# Designing a minibinder around a loop tyrosine of a YdhG-like protein

A tyrosine sits in a loop of our target, a YdhG-like domain-containing protein from Alphaproteobacteria, offering both an aromatic ring and a hydroxyl group. Nearby lie strands with mixed polar and nonpolar side chains, and several lysines and arginines. The binder is a helical miniprotein of 94 residues.

The target sequence: MTGRKTSAEVEAYLDQIPEPQRALLERIRDVVWAEAPDAEEVIAYGIPTFKLSGNLVHYAAFKNHLSFFPGGTAHNEALKDELQGYRIAKGTIQFTLDKPLPDDLVRKIVRLRIAENRELAAARKASKKKG

The starting binder: EEEEEEESEEDKEEIKRKKKIFRELLDIMEEYQEKNGIEDDNVDELMEIVDDDEFWFEDWEYIFERFLQEMKKILKKNDKELYKRFIKILKKLQ

Predicted complex (target, then binder):
């Protein structure tokens, strides 16, 4: 919709992803845009990246899986039960066509990431004033 | 089958070698950012991940390789001295 700050490079990336994988990535995009309408969407590390006061989340398709990159939020205790059944590593949640990430889970993750980036930005300002 | 493959001792040594080289390349990018007053989370984010020995897997290796190609373009365009150092180290991955 009007006002989404995305880039031609992200669209080019998505154009290379076959269905049905692309649809799963577009689902994540829609959830992130709903929660972070002021974010900017660019390519970083060769993959789609949302930025809002720093890197917010990344997403990508790989040969045998898809990945959502919510940083340290992947290990958040409040999400433990909902993350059961997904392969989790530092900063990464892997999922597949037969077990997509539910919209509500993506939404919760994005909200936690927004709060984290807001706190980090505030801490950076405080540090500059002291030193 | 969806089972994770076992890593050989040769694979473990290769991963350690690659992580060391990735750290060297990230150090060059950090120097570039400091030199130019750039505040960008990408290098900091990758520095945290490259040092984590427990959770390394193919997603992050792909991400590192893609990031390095982007940095190569940026250095070639903007800092020929760091570009030369970057390329010399990058060749060690091959």
């Amino acid at each position: 919709m009007t006002g989404r700050k995305t880039s031609a490079e992200v669209e080019a990336y998505l154009d290379q992803i076959p269905e049905p994988q692309r649809a799963l990535l577009e689902r994540i995009r829609d959830v992130v845009w709903a929660e972070a309408p002021d974010a900017e969407e660019v390519i970083a590390y060769g993959i789609p990246t949302f930025k809002l006061s720093g890197n917010l989340v990344h997403y990508a398709a790989f040969k045998n899986h898809l990945s959502f990159f919510p940083g340290g939020t992947a290990h958040n205790e409040a999400l433990k039960d909902e993350l059961q059944g997904y392969r989790i590593a530092k900063g990464t949640i892997q999922f597949t066509l037969d077990k997509p990430l539910p919209d509500d889970l993506v939404r919760k993750i994005v909200r936690l990431r927004i709060a984290e980036n807001r706190e980090l930005a505030a801490a950076r300002k405080a540090s500059k004033k002291k030193g | 089958e969806e089972e994770e493959e076992e890593e050989s001792e040769e694979d473990k040594e290769e991963i350690k070698r690659k992580k060391k080289i990735f750290r060297e390349l990230l150090d060059i990018m950090e120097e570039y950012q400091e030199k130019n007053g750039i505040e960008d989370d990408n290098v900091d984010e990758l520095m945290e991940i490259v040092d984590d020995d427990e959770f390394w897997f193919e997603d992050w290796e792909y991400i590192f390789e893609r990031f390095l190609q982007e940095m190569k373009k940026i250095l070639k365009k903007n800092d020929k001295e760091l570009y030369k150092r970057f390329i010399k180290i990058l060749k060690k991955l091959q």

Every structure here is computed, and every judgment of binding comes from a prediction about the interface, never a measurement. Each variant is compared with the parent, the best design so far, which stays in place unless a variant beats it.

## Helix 3 and its approach

Does F67L compromise binding relative to the parent? No, it is predicted to match it. The binder's F67, in helix 3, rests against the target's Y45, and leucine does too. The binder's E45 stops packing on that tyrosine, but a smaller greasy side chain seems sufficient at 67.

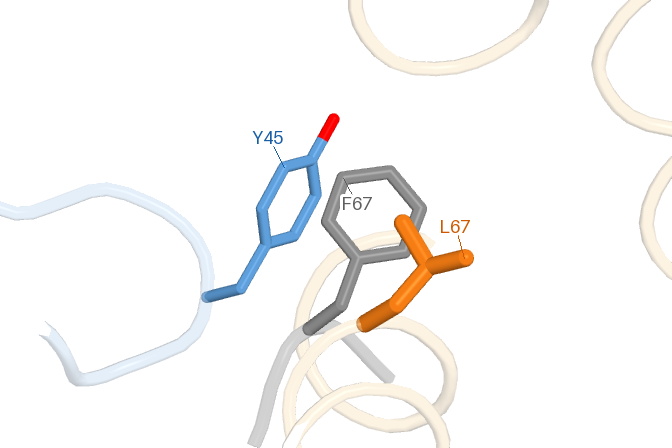
F67L beside target Y45, with the old side chain in gray, the new one in orange and the target in blue. Throughout, dashed lines are the polar contacts of just the one model drawn; some don't hold up in repeat predictions, and the text doesn't count them.

How does D59S compare with the parent? Its predicted affinity falls short. In helix 3, the binder's D59 hydrogen-bonds to the target's H65, S67 and Q94 and lies against its F62 and H65. Serine, shorter and uncharged, probably cannot span that polar cluster, though the variant yields no reliable complex to inspect.

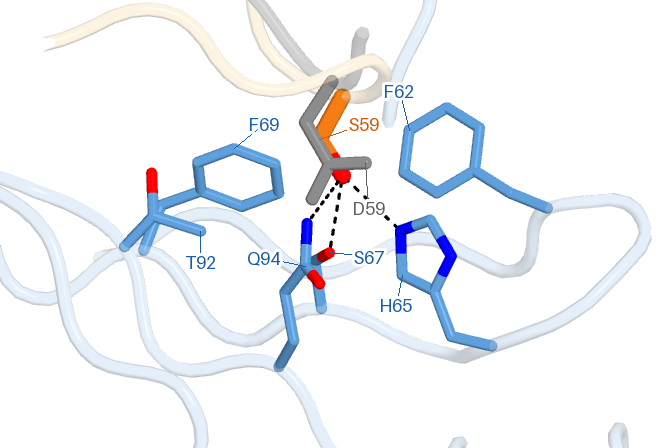
D59S among target F62, H65, S67 and Q94.

Is F57W beneficial, detrimental or neutral? Neutral, by prediction. The binder's loop residue F57 leans on the target's T92, while tryptophan finds no lasting contact. A new salt bridge between binder D52 and target K90 may offset the loss.

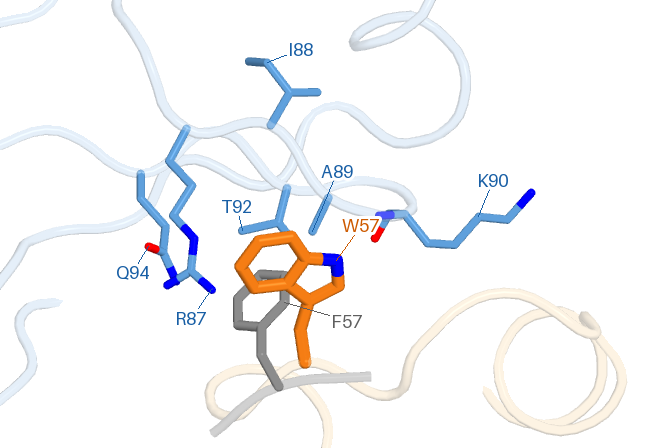
F57W near target R87, A89, K90 and T92.

## Helix 2 and its flanking loops

Is E48H a stronger binder? No, it is expected to bind about as well. Position 48, in the binder's helix 2, only grazes the target's K90 with either side chain, so its charge seems to matter little in this parent.

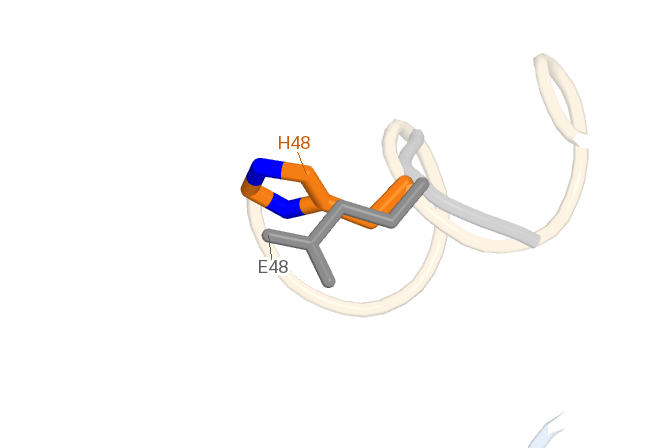
E48H, with no target residue close enough to show.

Is E39D bad news for binding? No, predicted binding rises, and this variant becomes the parent. The shorter acid gives up the salt bridge from binder loop residue E39 to the target's K128, while binder D41 gains one with target K51. Shortening the side chain may let the start of helix 2 settle differently.

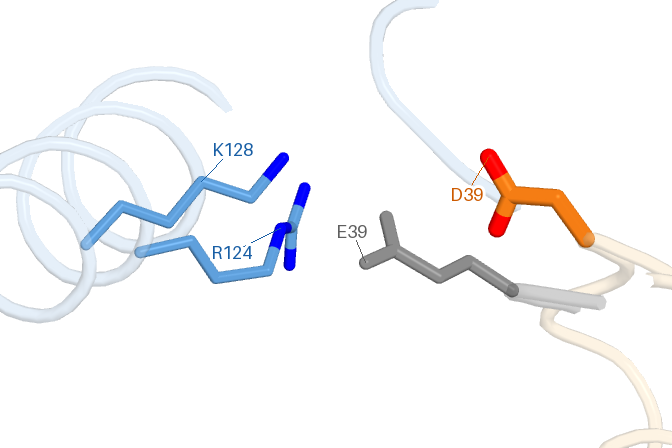
E39D near target R124 and K128.

What is the verdict on D41Y? Strongly detrimental, in the prediction. Besides pairing with the target's K51, the binder's D41 sits against target G54 and hydrogen-bonds to the backbone of target N55. No dependable pose emerges with tyrosine, which lacks the charge and is probably too bulky here.

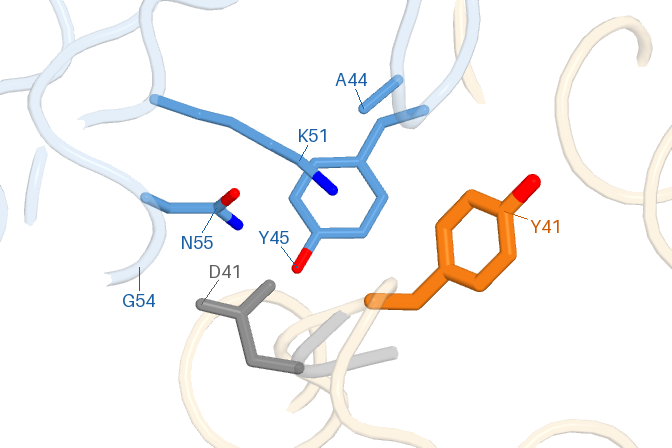
D41Y among target K51, G54 and N55.

Does E54D+F57M compromise binding? Yes, the computed binding is weaker. In this parent, the binder's F57 spreads across the target's R87, I88, A89, T92 and Q94, and methionine keeps no steady hold there. Binder loop position 54 trades a brush with target K90 for packing on target A89, and the bridge from binder D41 to target K51 disappears. Neither replacement can be blamed alone.

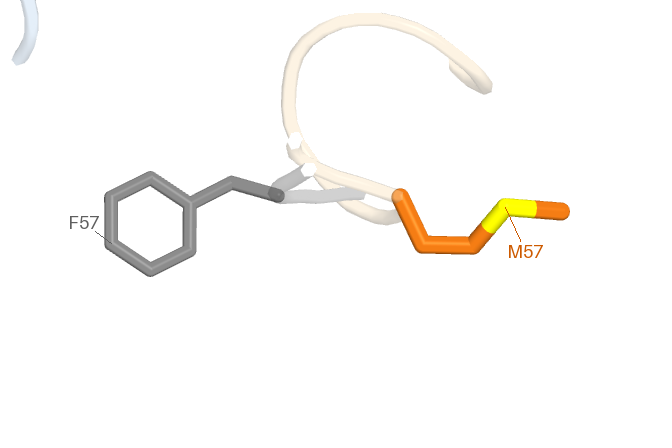
F57M, with the old binder laid onto the new pose and no target residue near enough to draw.

How does V43P measure up to the parent? It falls short in predicted affinity. Neither residue makes lasting contact with the target, so contacts do not explain this. Proline may distort the binder's helix 2 between the interface residues N42 and E45.

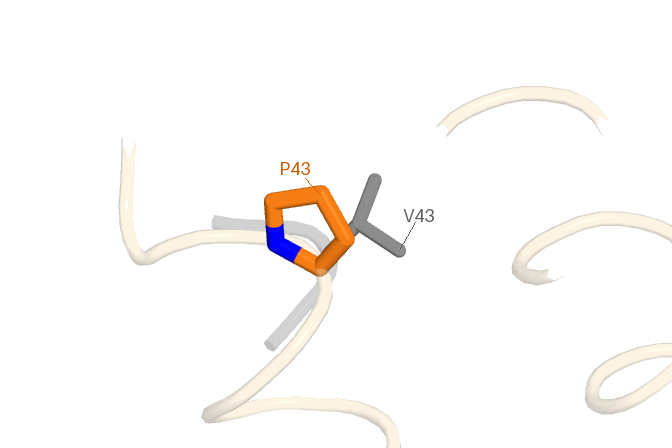
V43P, with no target residue within drawing range.

Which label fits D52Y+F55S: beneficial, detrimental or neutral? Detrimental, by a wide predicted margin. In the binder's loop, tyrosine at 52 reduces a salt bridge with the target's K90 to simple packing, and serine at 55 loses a light touch on target A89 and K90. Binder D41 also loses its links to target K51 and N55, suggesting a disturbance beyond the loop.

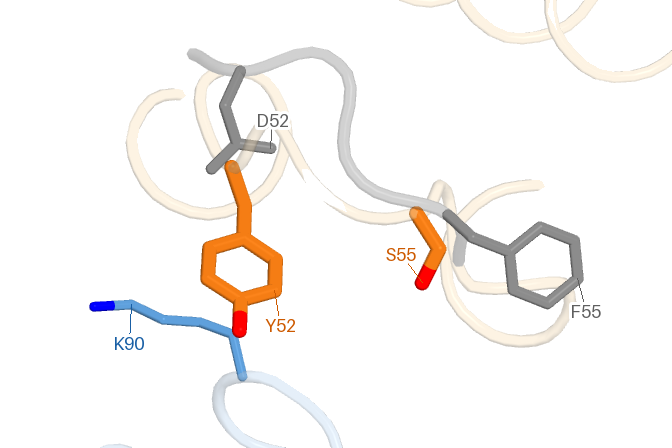
D52Y+F55S near target K90, with the old binder laid onto the new pose.

Is E45K a stronger binder? No, it is predicted to be much weaker. From helix 2, the binder's E45 hydrogen-bonds to the target's Y45, N55 and H58 and packs against that tyrosine and histidine. Lysine gives no trustworthy pose, plausibly because its amine cannot accept hydrogen bonds as a carboxylate does.

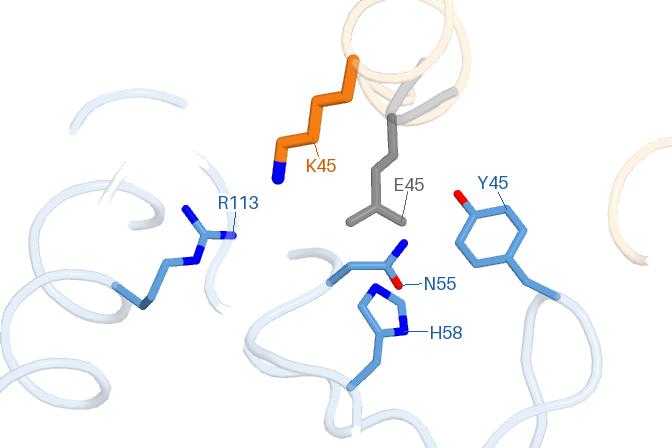
E45K facing target Y45, N55 and H58.

## Polar pockets and the packing between them

Is F57G+D59N bad news? Yes, modelled binding suffers badly. Glycine removes the binder's ring from the target patch around A89 and T92. Asparagine at binder position 59 still hydrogen-bonds to target H65 and S67, but loses Q94 and retains packing only on target F62. Either loss could contribute.

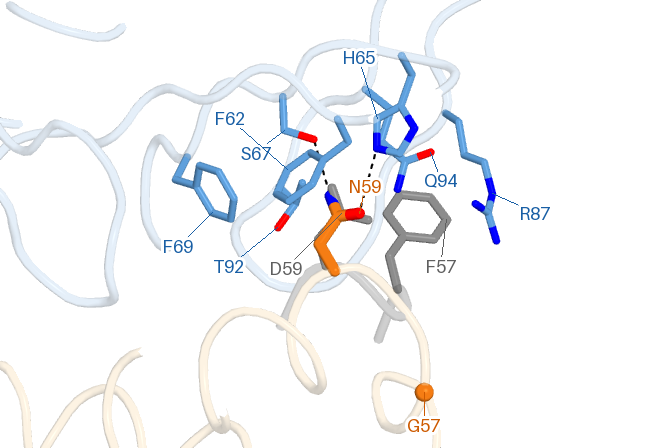
F57G+D59N near target H65, S67, T92 and Q94.

And the verdict on D41H? Detrimental, as predicted binding drops. Histidine merely skims the target's S53, G54, N55 and R124, without aspartate's salt bridge to K51 or hydrogen bond to the N55 backbone. Together with D41Y, this suggests that binder position 41 needs a compact acid.

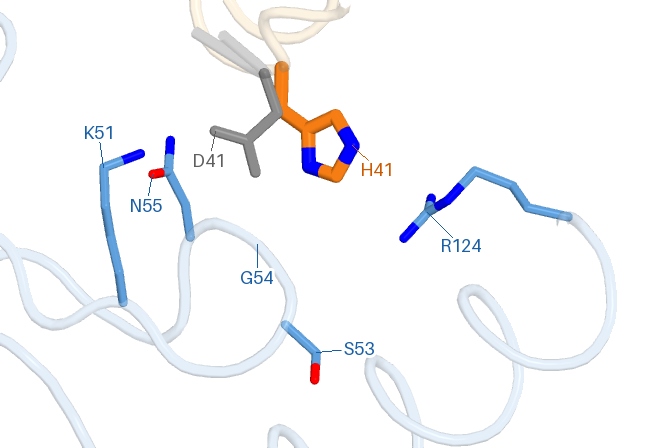
D41H beside target K51, G54, N55 and R124.

Does E3Q+E45N compromise binding? Yes, severely, according to the prediction, and no convincing complex forms. The binder's E3, in helix 1, has no regular target contact, so suspicion falls on position 45, although the pair cannot prove it. Asparagine is shorter and neutral, and like lysine may fail to satisfy the target's Y45, N55 and H58 together.

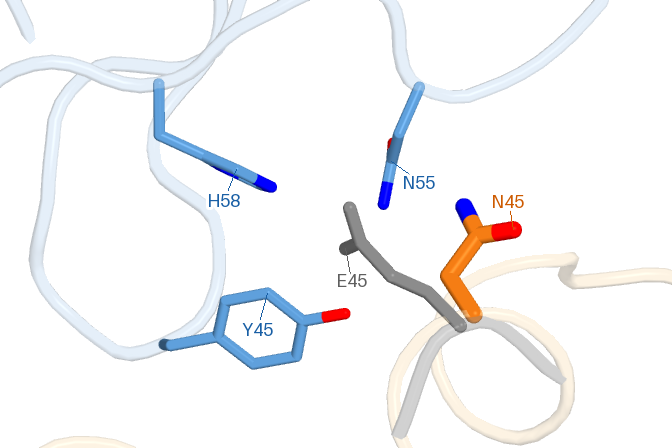
E45N near target Y45, N55 and H58, with the variant laid onto the parent's pose.

How does L25A+I63M compare with the parent? It far outperforms it in predicted affinity and becomes the new parent, carrying E39D along. Methionine in the binder's helix 3 keeps isoleucine's packing on the target's Y45, I47 and F69 and also reaches H58, as a longer, flexible chain can. Position 25, in helix 1, makes no steady target contact either way, but could alter the binder's internal packing, so the credit stays with the pair.

Elsewhere, binder D41 gains a salt bridge to target R124 and loses its bond to the target's N55 backbone, while binder E48 gains a backbone hydrogen bond to target K90.

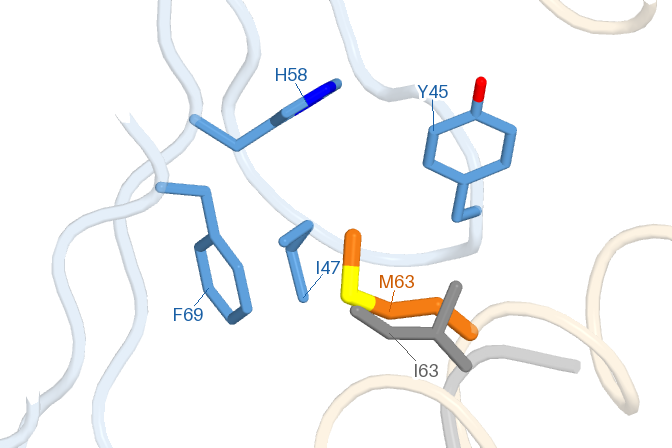
I63M among target Y45, I47, H58 and F69.

## Around the target's K90

Would you call D52L beneficial, detrimental or neutral? Heavily detrimental, in the model. Leucine resembles aspartate in shape and still touches the target's K90, but cannot form the salt bridge. Binder E48 and I49 lose hold of K90, and binder F55 leaves target A89, though binder Y62 picks up target I47. As with D52Y+F55S, removing this charge may unsettle the surrounding interface.

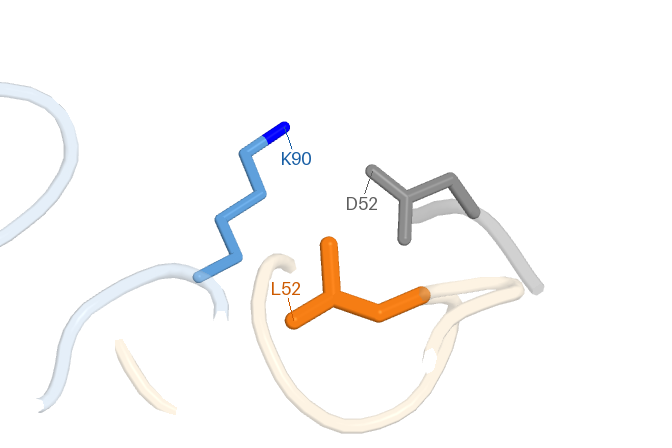
D52L next to target K90.

Is E48Q+E54P a stronger binder? No, its expected binding is far weaker. Both binder positions lose the target's K90: the backbone hydrogen bond at 48 and the packing at 54. So do binder I49 and the backbone of binder F55, whose ring now meets target R87. Binder D41 swaps target R124 for N55. Proline may bend the loop out of register, but its effect is not isolated.

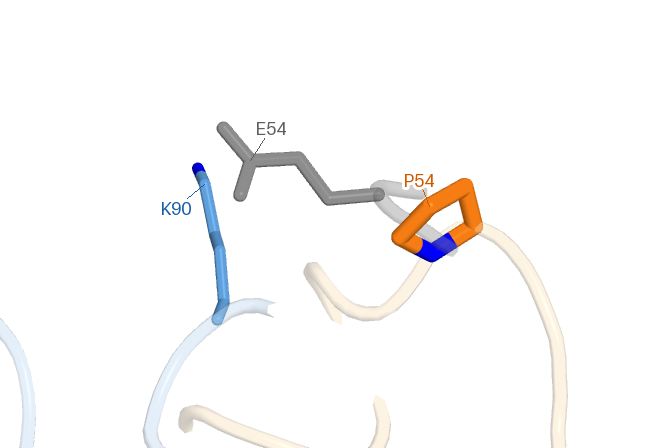
E54P near target K90.

Is E48R+W60F bad news for binding? Yes, predicted binding declines. In helix 3, the binder's W60 packs on the target's F69 and hydrogen-bonds to T92 and the K90 backbone. Phenylalanine, lacking the indole NH, only rests against K90 and T92. Arginine at binder position 48 makes no steady contact and may repel that lysine, so either replacement could matter. Binder F55 also loses target A89 and its backbone bond to K90, and binder D41 again shifts from target R124 to N55.

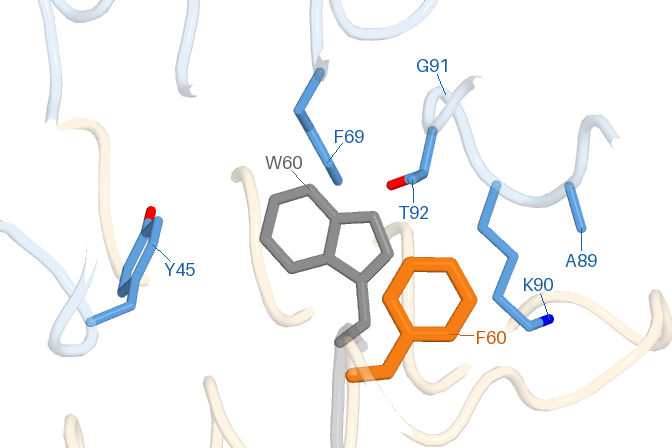
W60F among target F69, K90 and T92.

## What this target wants

The best design combines L25A+E39D+I63M. Its interface is confidently modelled, with binder D39 now reaching target K128, and its predicted binding is far better than the starting binder's.

The final sequence: EEEEEEESEEDKEEIKRKKKIFREALDIMEEYQEKNGIDDDNVDELMEIVDDDEFWFEDWEYMFERFLQEMKKILKKNDKELYKRFIKILKKLQ

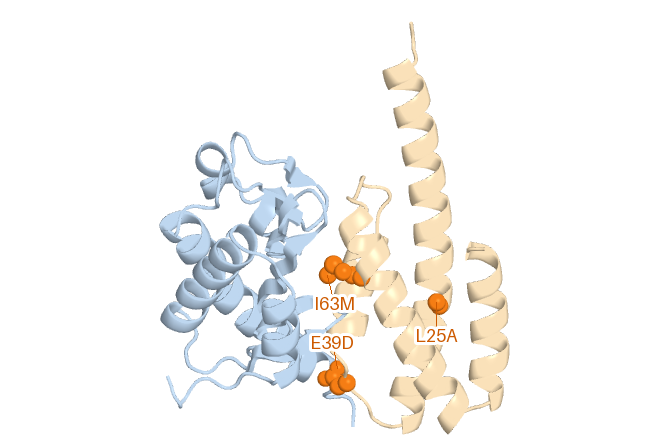
The final complex, with the target in pale blue, the binder in pale orange and the side chains that differ from the start as orange spheres.

The predictions favor well-placed acids on the binder: aspartate at 41 near the target's K51 and R124, glutamate at 45 for its Y45, N55 and H58, aspartate at 52 for its K90, and aspartate at 59 for its H65, S67 and Q94. Every variant that replaces one of these fares worse. At binder position 39, the shorter acid is preferred.

Between these anchors, the models favor nonpolar packing. Binder L46, M63 and F67 gather around the target's Y45, with binder N42 adding hydrogen bonds. Methionine at 63 is favored alongside alanine at 25, and leucine can serve at 67. Tryptophan at 60 supplies both a ring and a hydrogen-bond donor, and phenylalanine at 57 covers the target patch around T92, although the evidence for both comes from paired replacements and F57W is neutral in the starting binder.

The predictions argue against rings at binder position 41, a positive charge at 45, uncharged residues at 52 or 59, and proline at 43. They also urge caution with changes that loosen the binder's grip on the target's K90.